# Substitutions in a minibinder against a bacterial oxidoreductase

The target is a bacterial SDR family NAD(P)-dependent oxidoreductase, possibly just one domain of it.

Target sequence: MRKTWLITGCSSGLGGHIAAMAAARGDRVVATARDPALLQPLVRQFPENLRAVQLDVTKPASVAAAIAYAEREFGGLDVLVNNAGIGFIGAVEEAEPSEYRPDSR

Starting binder sequence: MDFFADIYGGNFSLYYKDKKGNVYRVKLEKASIEFIVEFLSNKEFAKKKIKEIYEKYPEIVDIEKIEDFEAYSIVPLKLKEQ

Here is the predicted structure of the unmutated complex.
Amino acid sequence: MRKTWLITGCSSGLGGHIAAMAAARGDRVVATARDPALLQPLVRQFPENLRAVQLDVTKPASVAAAIAYAEREFGGLDVLVNNAGIGFIGAVEEAEPSEYRPDSR
Amino acid sequence: MDFFADIYGGNFSLYYKDKKGNVYRVKLEKASIEFIVEFLSNKEFAKKKIKEIYEKYPEIVDIEKIEDFEAYSIVPLKLKEQ
Repeated sequence: MRKTWLITGCSSGLGGHIAAMAAARGDRVVATARDPALLQPLVRQFPENLRAVQLDVTKPASVAAAIAYAEREFGGLDVLVNNAGIGFIGAVEEAEPSEYRPDSR
Repeated sequence: MDFFADIYGGNFSLYYKDKKGNVYRVKLEKASIEFIVEFLSNKEFAKKKIKEIYEKYPEIVDIEKIEDFEAYSIVPLKLKEQ
């Protein structure tokens, strides 16, 4: 069964490579970056199963919007890869965790 | 099955949630992109690797149950139930 991925920080290094490999395997990928224009090469390479979406991990509303996009476009989300920073996992679905912040150190 | 990856400072933390709802973190200092993708997409591969680490590689001790993860909450993705 095809899996649906949401990957943060895809405009550089590891995130983009993970996104490309997951898409090349036939999975559905929501690749994200603060500036999704940087992801257009990935979209052109996998136009059927990869989408570029804006996501700023420091803004809970942005994270919620990206998750909602995955639900509408691909019917769900199976894999989350947080490559943009630490402490992102879980905040979006559980409401407003005010203590939830990126660990800068 | 709920799998998560968190990449910080060049290190990889892979999270596995078992059937009882326990969350385990498997810390990797170095992993190929292929290994990460296979681990996160293939349930049987992930189970086998967790079992292999526990049984065959005593120098790997960073499989830990996450109980007090206040700053980094791991929550099952609601979307899997669809």

Every structure and outcome here is computational: a prediction, not an assay, decides each verdict.

## 1. A5W and I74F

Suppose we are thinking of ordering the A5W, I74F mutant. Should we expect better or worse binding than from the starting design?

Prediction: Neither; it is about the same. Binder Ala5, in the first strand, and Ile74, in the third helix, both become aromatic. The binder has no reliable placement on the target before or after, so there are no contacts to compare. The starting sequence remains our working design.

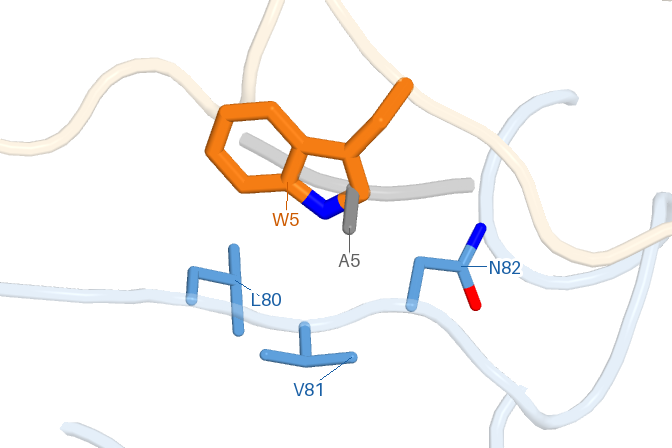
A5W is shown with the old side chain in gray, the new one in orange, and target Leu80, Val81 and Asn82 in blue. These views use one predicted model apiece and draw its polar contacts as dashes; the text goes by what most predictions agree on, which may be fewer bonds.

## 2. A5Y

Would A5Y count as an affinity-maturing substitution?

Prediction: No, computed affinity stays flat. Tyrosine puts a large ring in place of the methyl group of binder Ala5, but where the binder sits is still unresolved. We keep alanine.

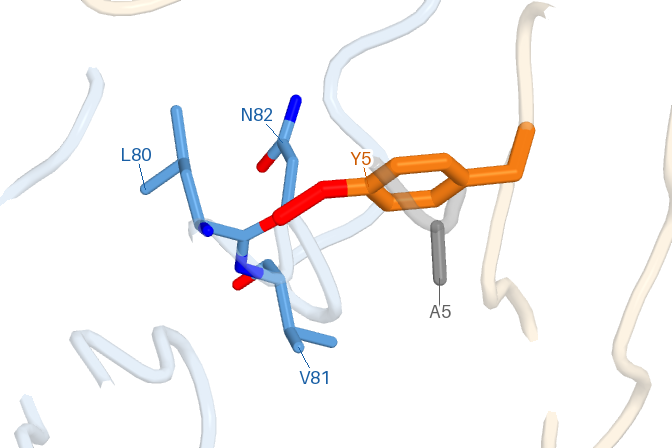
A5Y is shown with target Leu80, Val81 and Asn82.

## 3. S41G

Which direction does binding move with S41G?

Prediction: Nowhere; modelled binding stays about level. Glycine removes the small polar side chain of Ser41 in the binder's first helix. Neither version docks convincingly, and serine stays.

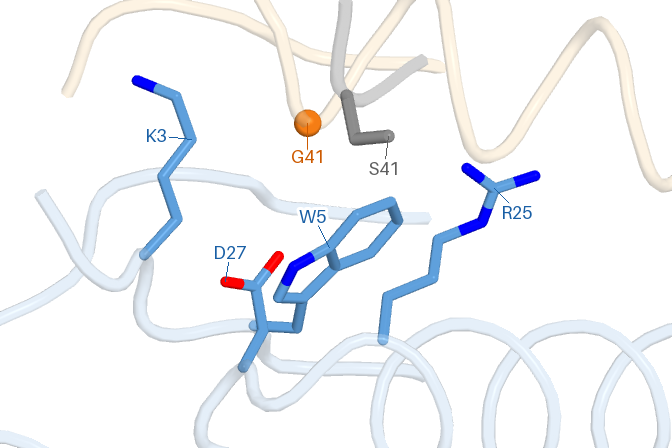
S41G is shown with target Lys3, Trp5, Arg25 and Asp27.

## 4. S13F and K78L

How would you classify the joint effect of S13F and K78L on affinity: enhancing, neutral or detrimental?

Prediction: Enhancing, and the binder now takes a definite pose. In its third helix, Leu78 rests against target Val63, a nonpolar partner that plausibly suits leucine better than charged lysine. Phe13, in its second strand, makes no consistent contact with the target. It could still act through the binder's fold, so we cannot credit either substitution alone. Both enter the working design.

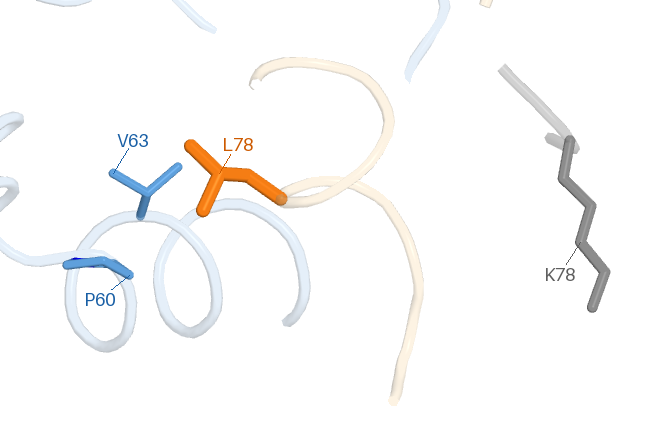
K78L is shown in an overlay with target Pro60 and Val63.

## 5. I7L

Would an I7L mutant be expected to bind better or worse than the working design?

Prediction: Far worse; expected binding drops sharply. Ile7, in the binder's first strand, lies against target Leu14 and Asn83 and shares a backbone hydrogen bond with target Asn82. With leucine, the binder can no longer be placed reliably. The two side chains are similar in size and greasiness, which suggests that the position of the branch matters: isoleucine branches next to the backbone, a shape that favors strands. We keep Ile7.

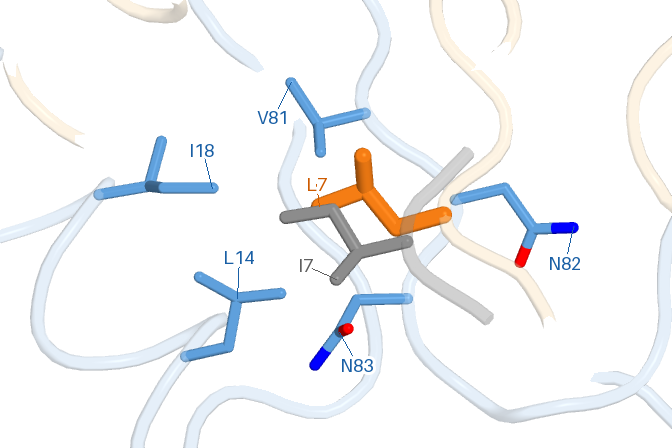
I7L is shown with target Leu14, Ile18, Asn82 and Asn83.

## 6. I33H

Does I33H mature affinity?

Prediction: No, it severely erodes modelled affinity. Ile33, in the binder's first helix, nestles among target Leu14, His17, Ile18 and Met21. Histidine leaves the docking uncertain, probably because a flat, polar ring fits this largely hydrophobic patch poorly. Isoleucine stays.

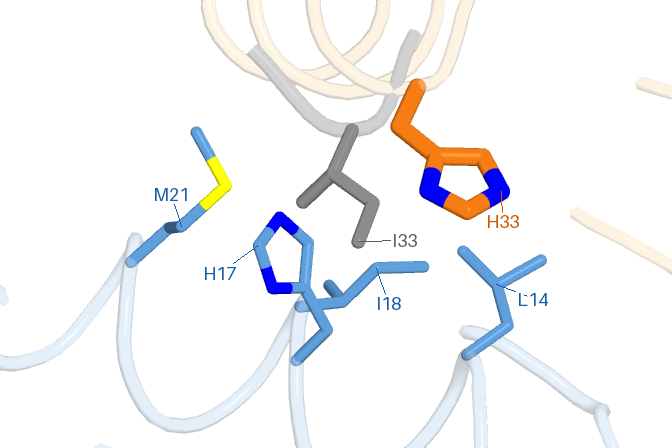
I33H is shown with target Leu14, His17, Ile18 and Met21.

## 7. I60D

Which way does I60D move binding?

Prediction: Upward. Neither isoleucine nor aspartate at this binder loop position holds a steady contact with the target, but the pose shifts. Binder Phe3 now meets target Val79, and binder Lys30 meets target Glu99. Meanwhile, binder Phe4 leaves target Phe88 and Ile89, and binder Tyr15 also leaves that isoleucine. The benefit may be indirect, since local contacts do not explain it. Asp60 joins the working design.

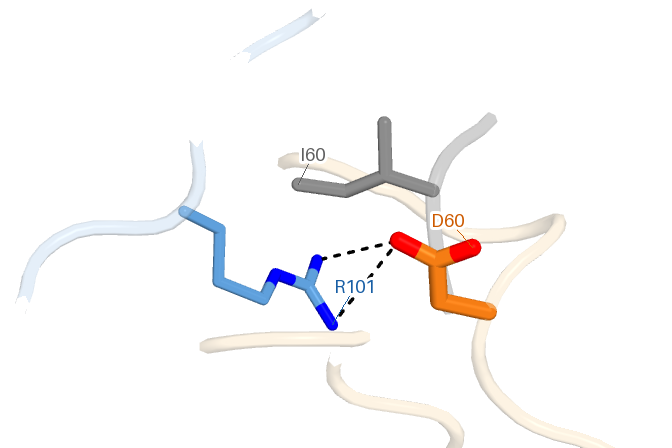
I60D is shown in an overlay with target Arg101.

## 8. E29S

Is E29S enhancing, neutral or detrimental for affinity?

Prediction: Enhancing. A long acidic side chain in a binder loop becomes small and neutral, and neither engages the target consistently. As the pose adjusts, binder Tyr57 reaches target Arg105 and binder Ile74 reaches target Ile67, while binder Lys30 parts from target Glu99. Binder Glu70 also approaches the like-charged target Glu71. Perhaps the new packing outweighs these costs, though the contacts do not show why serine brings it about. We carry Ser29 forward.

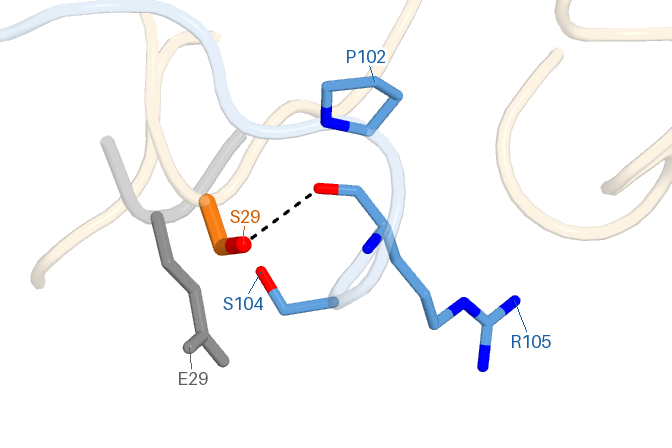
E29S is shown with target Pro102, Ser104 and Arg105.

## 9. I33L

If we order the I33L mutant, should we expect better or worse binding?

Prediction: Much worse; computed binding falls steeply. In the working design, binder Ile33 touches target Leu14, His17, Ile18, Met21 and Pro97. Leucine loses Leu14 and Pro97 from that set. The binder shifts, and although its Ser41 gains a hydrogen bond to target Arg25, its third helix loses packing against target Ile67 and Thr8. Hydrophobicity alone seems insufficient here without isoleucine's shape, so we retain Ile33.

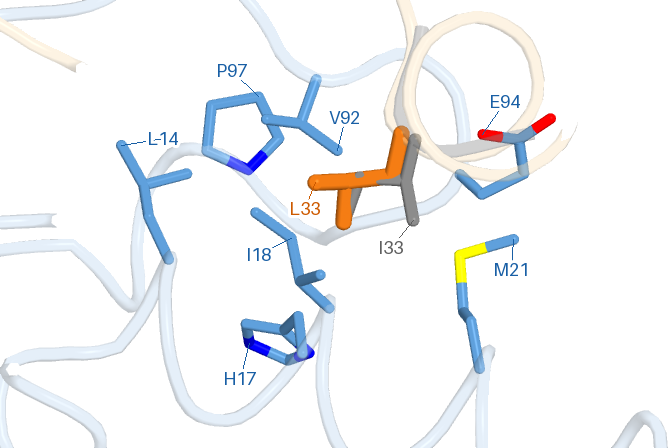
I33L is shown with target Leu14, His17, Ile18, Met21 and Pro97.

## 10. Y8W

Would you call Y8W affinity-maturing?

Prediction: No, expected affinity hardly changes. Neither Tyr8 nor the larger tryptophan, in the binder's first strand, keeps in contact with the target, which may explain the tolerance. Elsewhere, binder Ile74 picks up target Val63 without clear benefit. The working design keeps tyrosine.

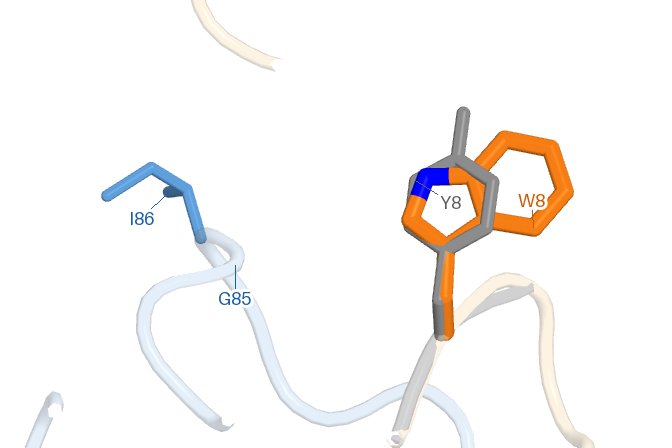
Y8W is shown with target Gly85 and Ile86.

## 11. V37M

Where does binding go with V37M?

Prediction: Downward. Val37, in the binder's first helix, fits against target Trp5, Ile18, Met21 and Arg25. Methionine keeps these partners and adds target Ala22, but the pose moves. Binder Ser41 gains target Lys3, while binder Ile33, Tyr57 and Leu77 lose target Ile18, Arg105 and Thr8, respectively. The longer side chain may win its extra reach by displacing the rest of the interface. Valine stays.

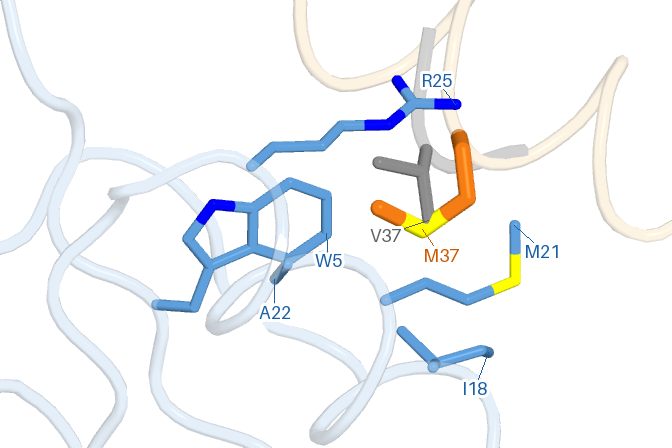
V37M is shown with target Trp5, Ile18, Met21, Ala22 and Arg25.

## 12. L40I

Which label fits L40I: enhancing, neutral or detrimental?

Prediction: Strongly detrimental. Leu40, in the binder's first helix, sits against Trp5 and Val79 on the target's strands. With isoleucine, no dependable pose emerges. Moving the branch toward the backbone may spoil the fit to this hydrophobic surface, or suit the helix less well. We keep leucine.

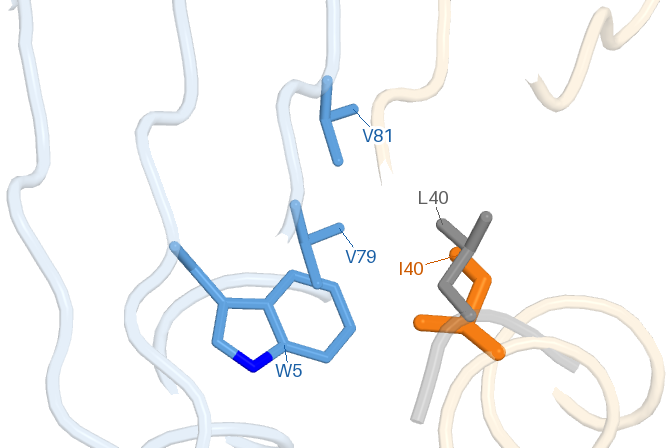
L40I is shown in an overlay with target Trp5, Val79 and Val81.

## 13. A5L and I53Y

Is a mutant carrying A5L and I53Y likely to bind better or worse than the working design?

Prediction: Far worse; modelled binding drops heavily. Like binder Ala5, leucine makes backbone hydrogen bonds with target Leu80 and Asn82 and touches target Val81. In the binder's second helix, Ile53 only grazes target Tyr100, and its replacement has no lasting contact. The pose shifts, adding some contacts but separating binder Tyr57 from target Arg105 and binder Leu77 from target Thr8. Extra bulk at either site could be responsible, and we adopt neither substitution.

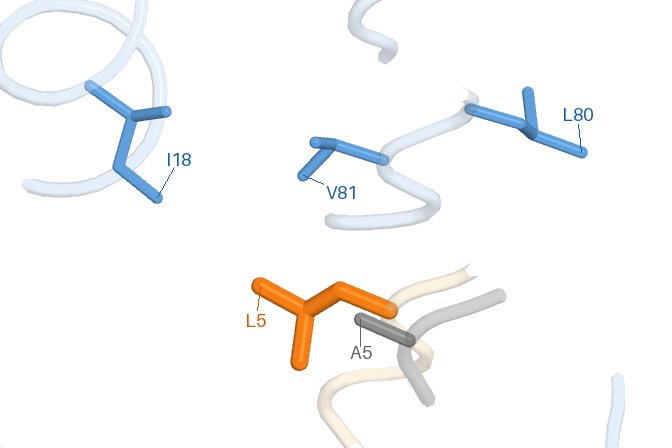
A5L is shown in an overlay with target Ile18, Leu80 and Val81.

## 14. L77Q

Is L77Q an affinity-maturing substitution?

Prediction: No, it erodes computed affinity. Leu77, in the binder's third helix, contacts target Thr8, Val57, Val63 and Asn82. Glutamine holds none of them, presumably because its polar amide is a poor partner for the valines. In the shifted pose, binder Tyr57 also loses target Arg105, and target Asn82 trades packing with binder Lys80 for binder Phe4. Leucine remains.

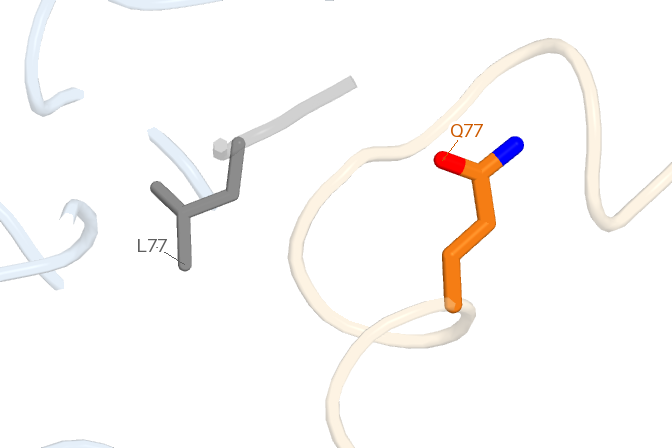
L77Q is shown in an overlay, with no target residue near enough to draw.

## 15. K30P and F35R

In which direction do K30P and F35R together move binding?

Prediction: Steeply downward. Binder Lys30, in a loop, lies against target Arg101 despite their shared positive charge, and Phe35, in the binder's first helix, leans on target Tyr100. The mutant has no trustworthy docking position. Proline may distort the loop, or arginine may forfeit useful aromatic packing, but we cannot separate the two. Both are left behind.

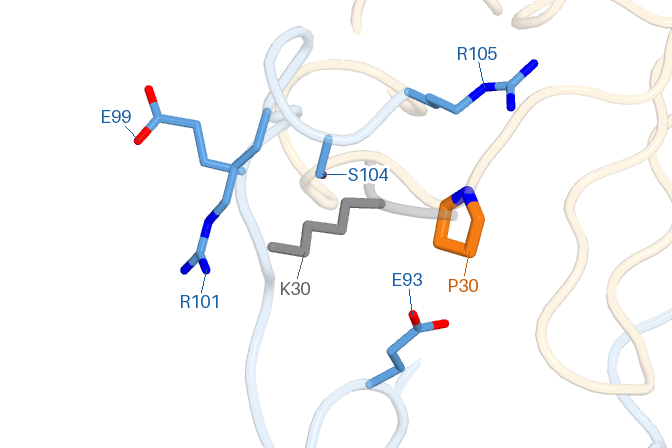
K30P is shown in an overlay with target Glu99, Arg101 and Arg105.

## 16. Y57L

Should we class Y57L as enhancing, neutral or detrimental?

Prediction: Highly detrimental. Tyr57, in a binder loop, rests against target Arg105. Leucine finds no steady partner, and the binder adopts a different pose. An aromatic ring can interact favorably with arginine's flat, charged end, which may be what leucine fails to replace. We keep Tyr57.

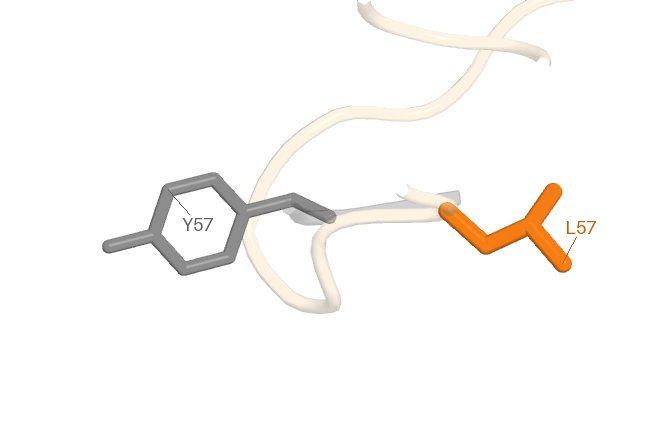
Y57L is shown in an overlay, with no target residue close enough to appear.

## 17. I33Y

Before ordering an I33Y mutant, would you bet on better or worse binding?

Prediction: Much worse; expected binding falls a long way. Binder Ile33 fits against target Leu14, His17, Ile18, Met21 and Pro97, whereas tyrosine leaves the binder's position unresolved. Its ring is probably too bulky. Taken with histidine and leucine, this suggests a site that selects closely for shape, and isoleucine stays.

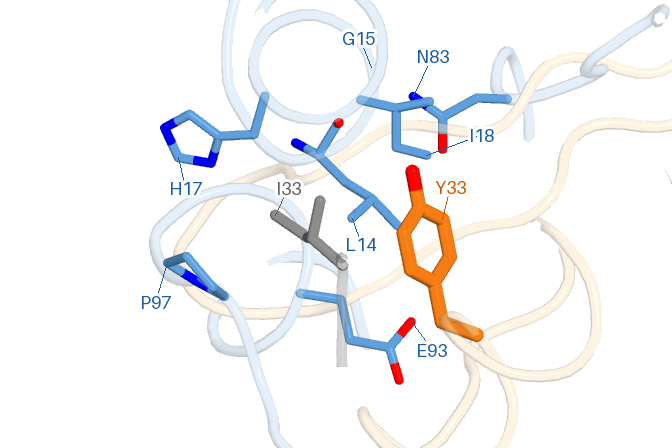
I33Y is shown in an overlay with target Leu14, His17, Ile18 and Pro97.

## 18. K30W

Would K30W mature affinity?

Prediction: No, it greatly erodes modelled affinity. Replacing binder Lys30 removes the like-charge pairing with target Arg101, and tryptophan lies against target Tyr100 instead. The pose shifts, however: binder Leu78 gains target Val57, but binder Ile74 and Leu77 lose target Ile67 and Thr8, respectively. Accommodating the large ring may cost more than relieving any repulsion gains. We retain lysine.

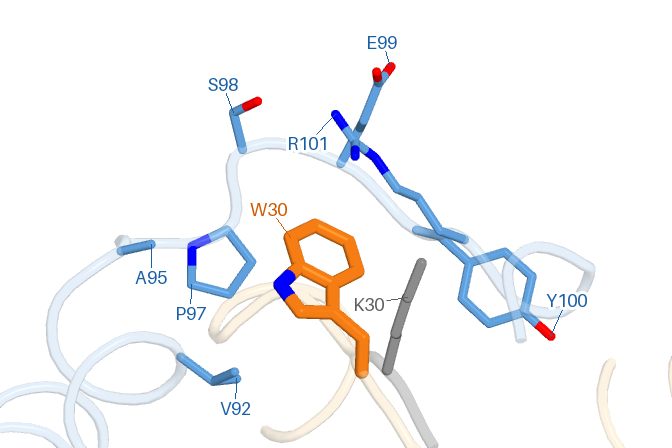
K30W is shown with target Pro97, Glu99, Tyr100 and Arg101.

## What does this target want from a binder?

The best design carries S13F, E29S, I60D and K78L. It is predicted to bind far better than the starting design, with a confidently modelled interface.

Final binder sequence: MDFFADIYGGNFFLYYKDKKGNVYRVKLSKASIEFIVEFLSNKEFAKKKIKEIYEKYPEDVDIEKIEDFEAYSIVPLLLKEQ

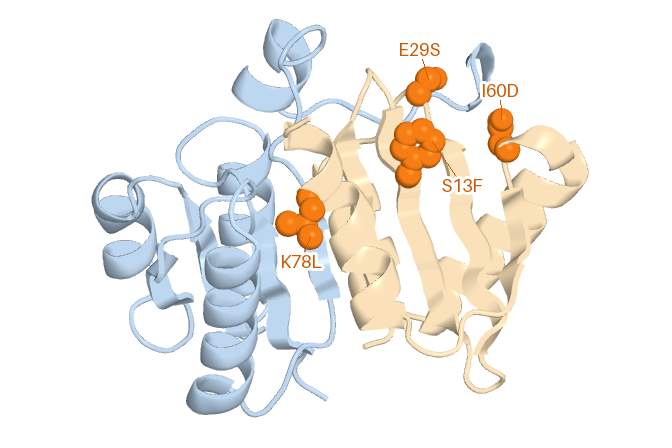
The whole final complex is shown with the target in pale blue, the binder in pale orange, and side chains that differ from the start as orange spheres.

The predictions favor a binder that pairs its backbone with the target's and packs closely fitting hydrophobic side chains nearby. Binder Asp2, Phe3, Ala5 and Ile7 supply backbone hydrogen bonds along target Asp78, Leu80 and Asn82. Isoleucine is preferred to leucine at binder position 7. Small alanine is the cautious choice at position 5, although the loss seen with leucine there is shared with I53Y.

In the binder's first helix, the predictions favor Ile33 against the target helix from Leu14 to Met21, compact Val37 beside it, and Leu40 against target Trp5 and Val79. In its third helix, they favor nonpolar Leu77 against target Val57 and Val63, with binder Ile74 and Leu78 meeting target Ile67 and Pro60 in the final pose.

Along the target stretch from Tyr100 to Arg105, the favored binder offers aromatic Phe35 and Tyr57 and flexible Lys30, though Phe35 is never tested alone. In the final model, acidic binder Asp60 also forms a salt bridge with target Arg105, a contact not evident when that substitution first appears.

The predictions argue against exchanging leucine and isoleucine at binder positions 7, 33 and 40, adding bulk at 30, 33 or 37, putting polar groups at 33 or 77, and removing the ring at 57. They favor preserving those fitted side chains and exploring positions with no steady target contact, such as the loop sites where Asp60 and Ser29 each improve computed binding.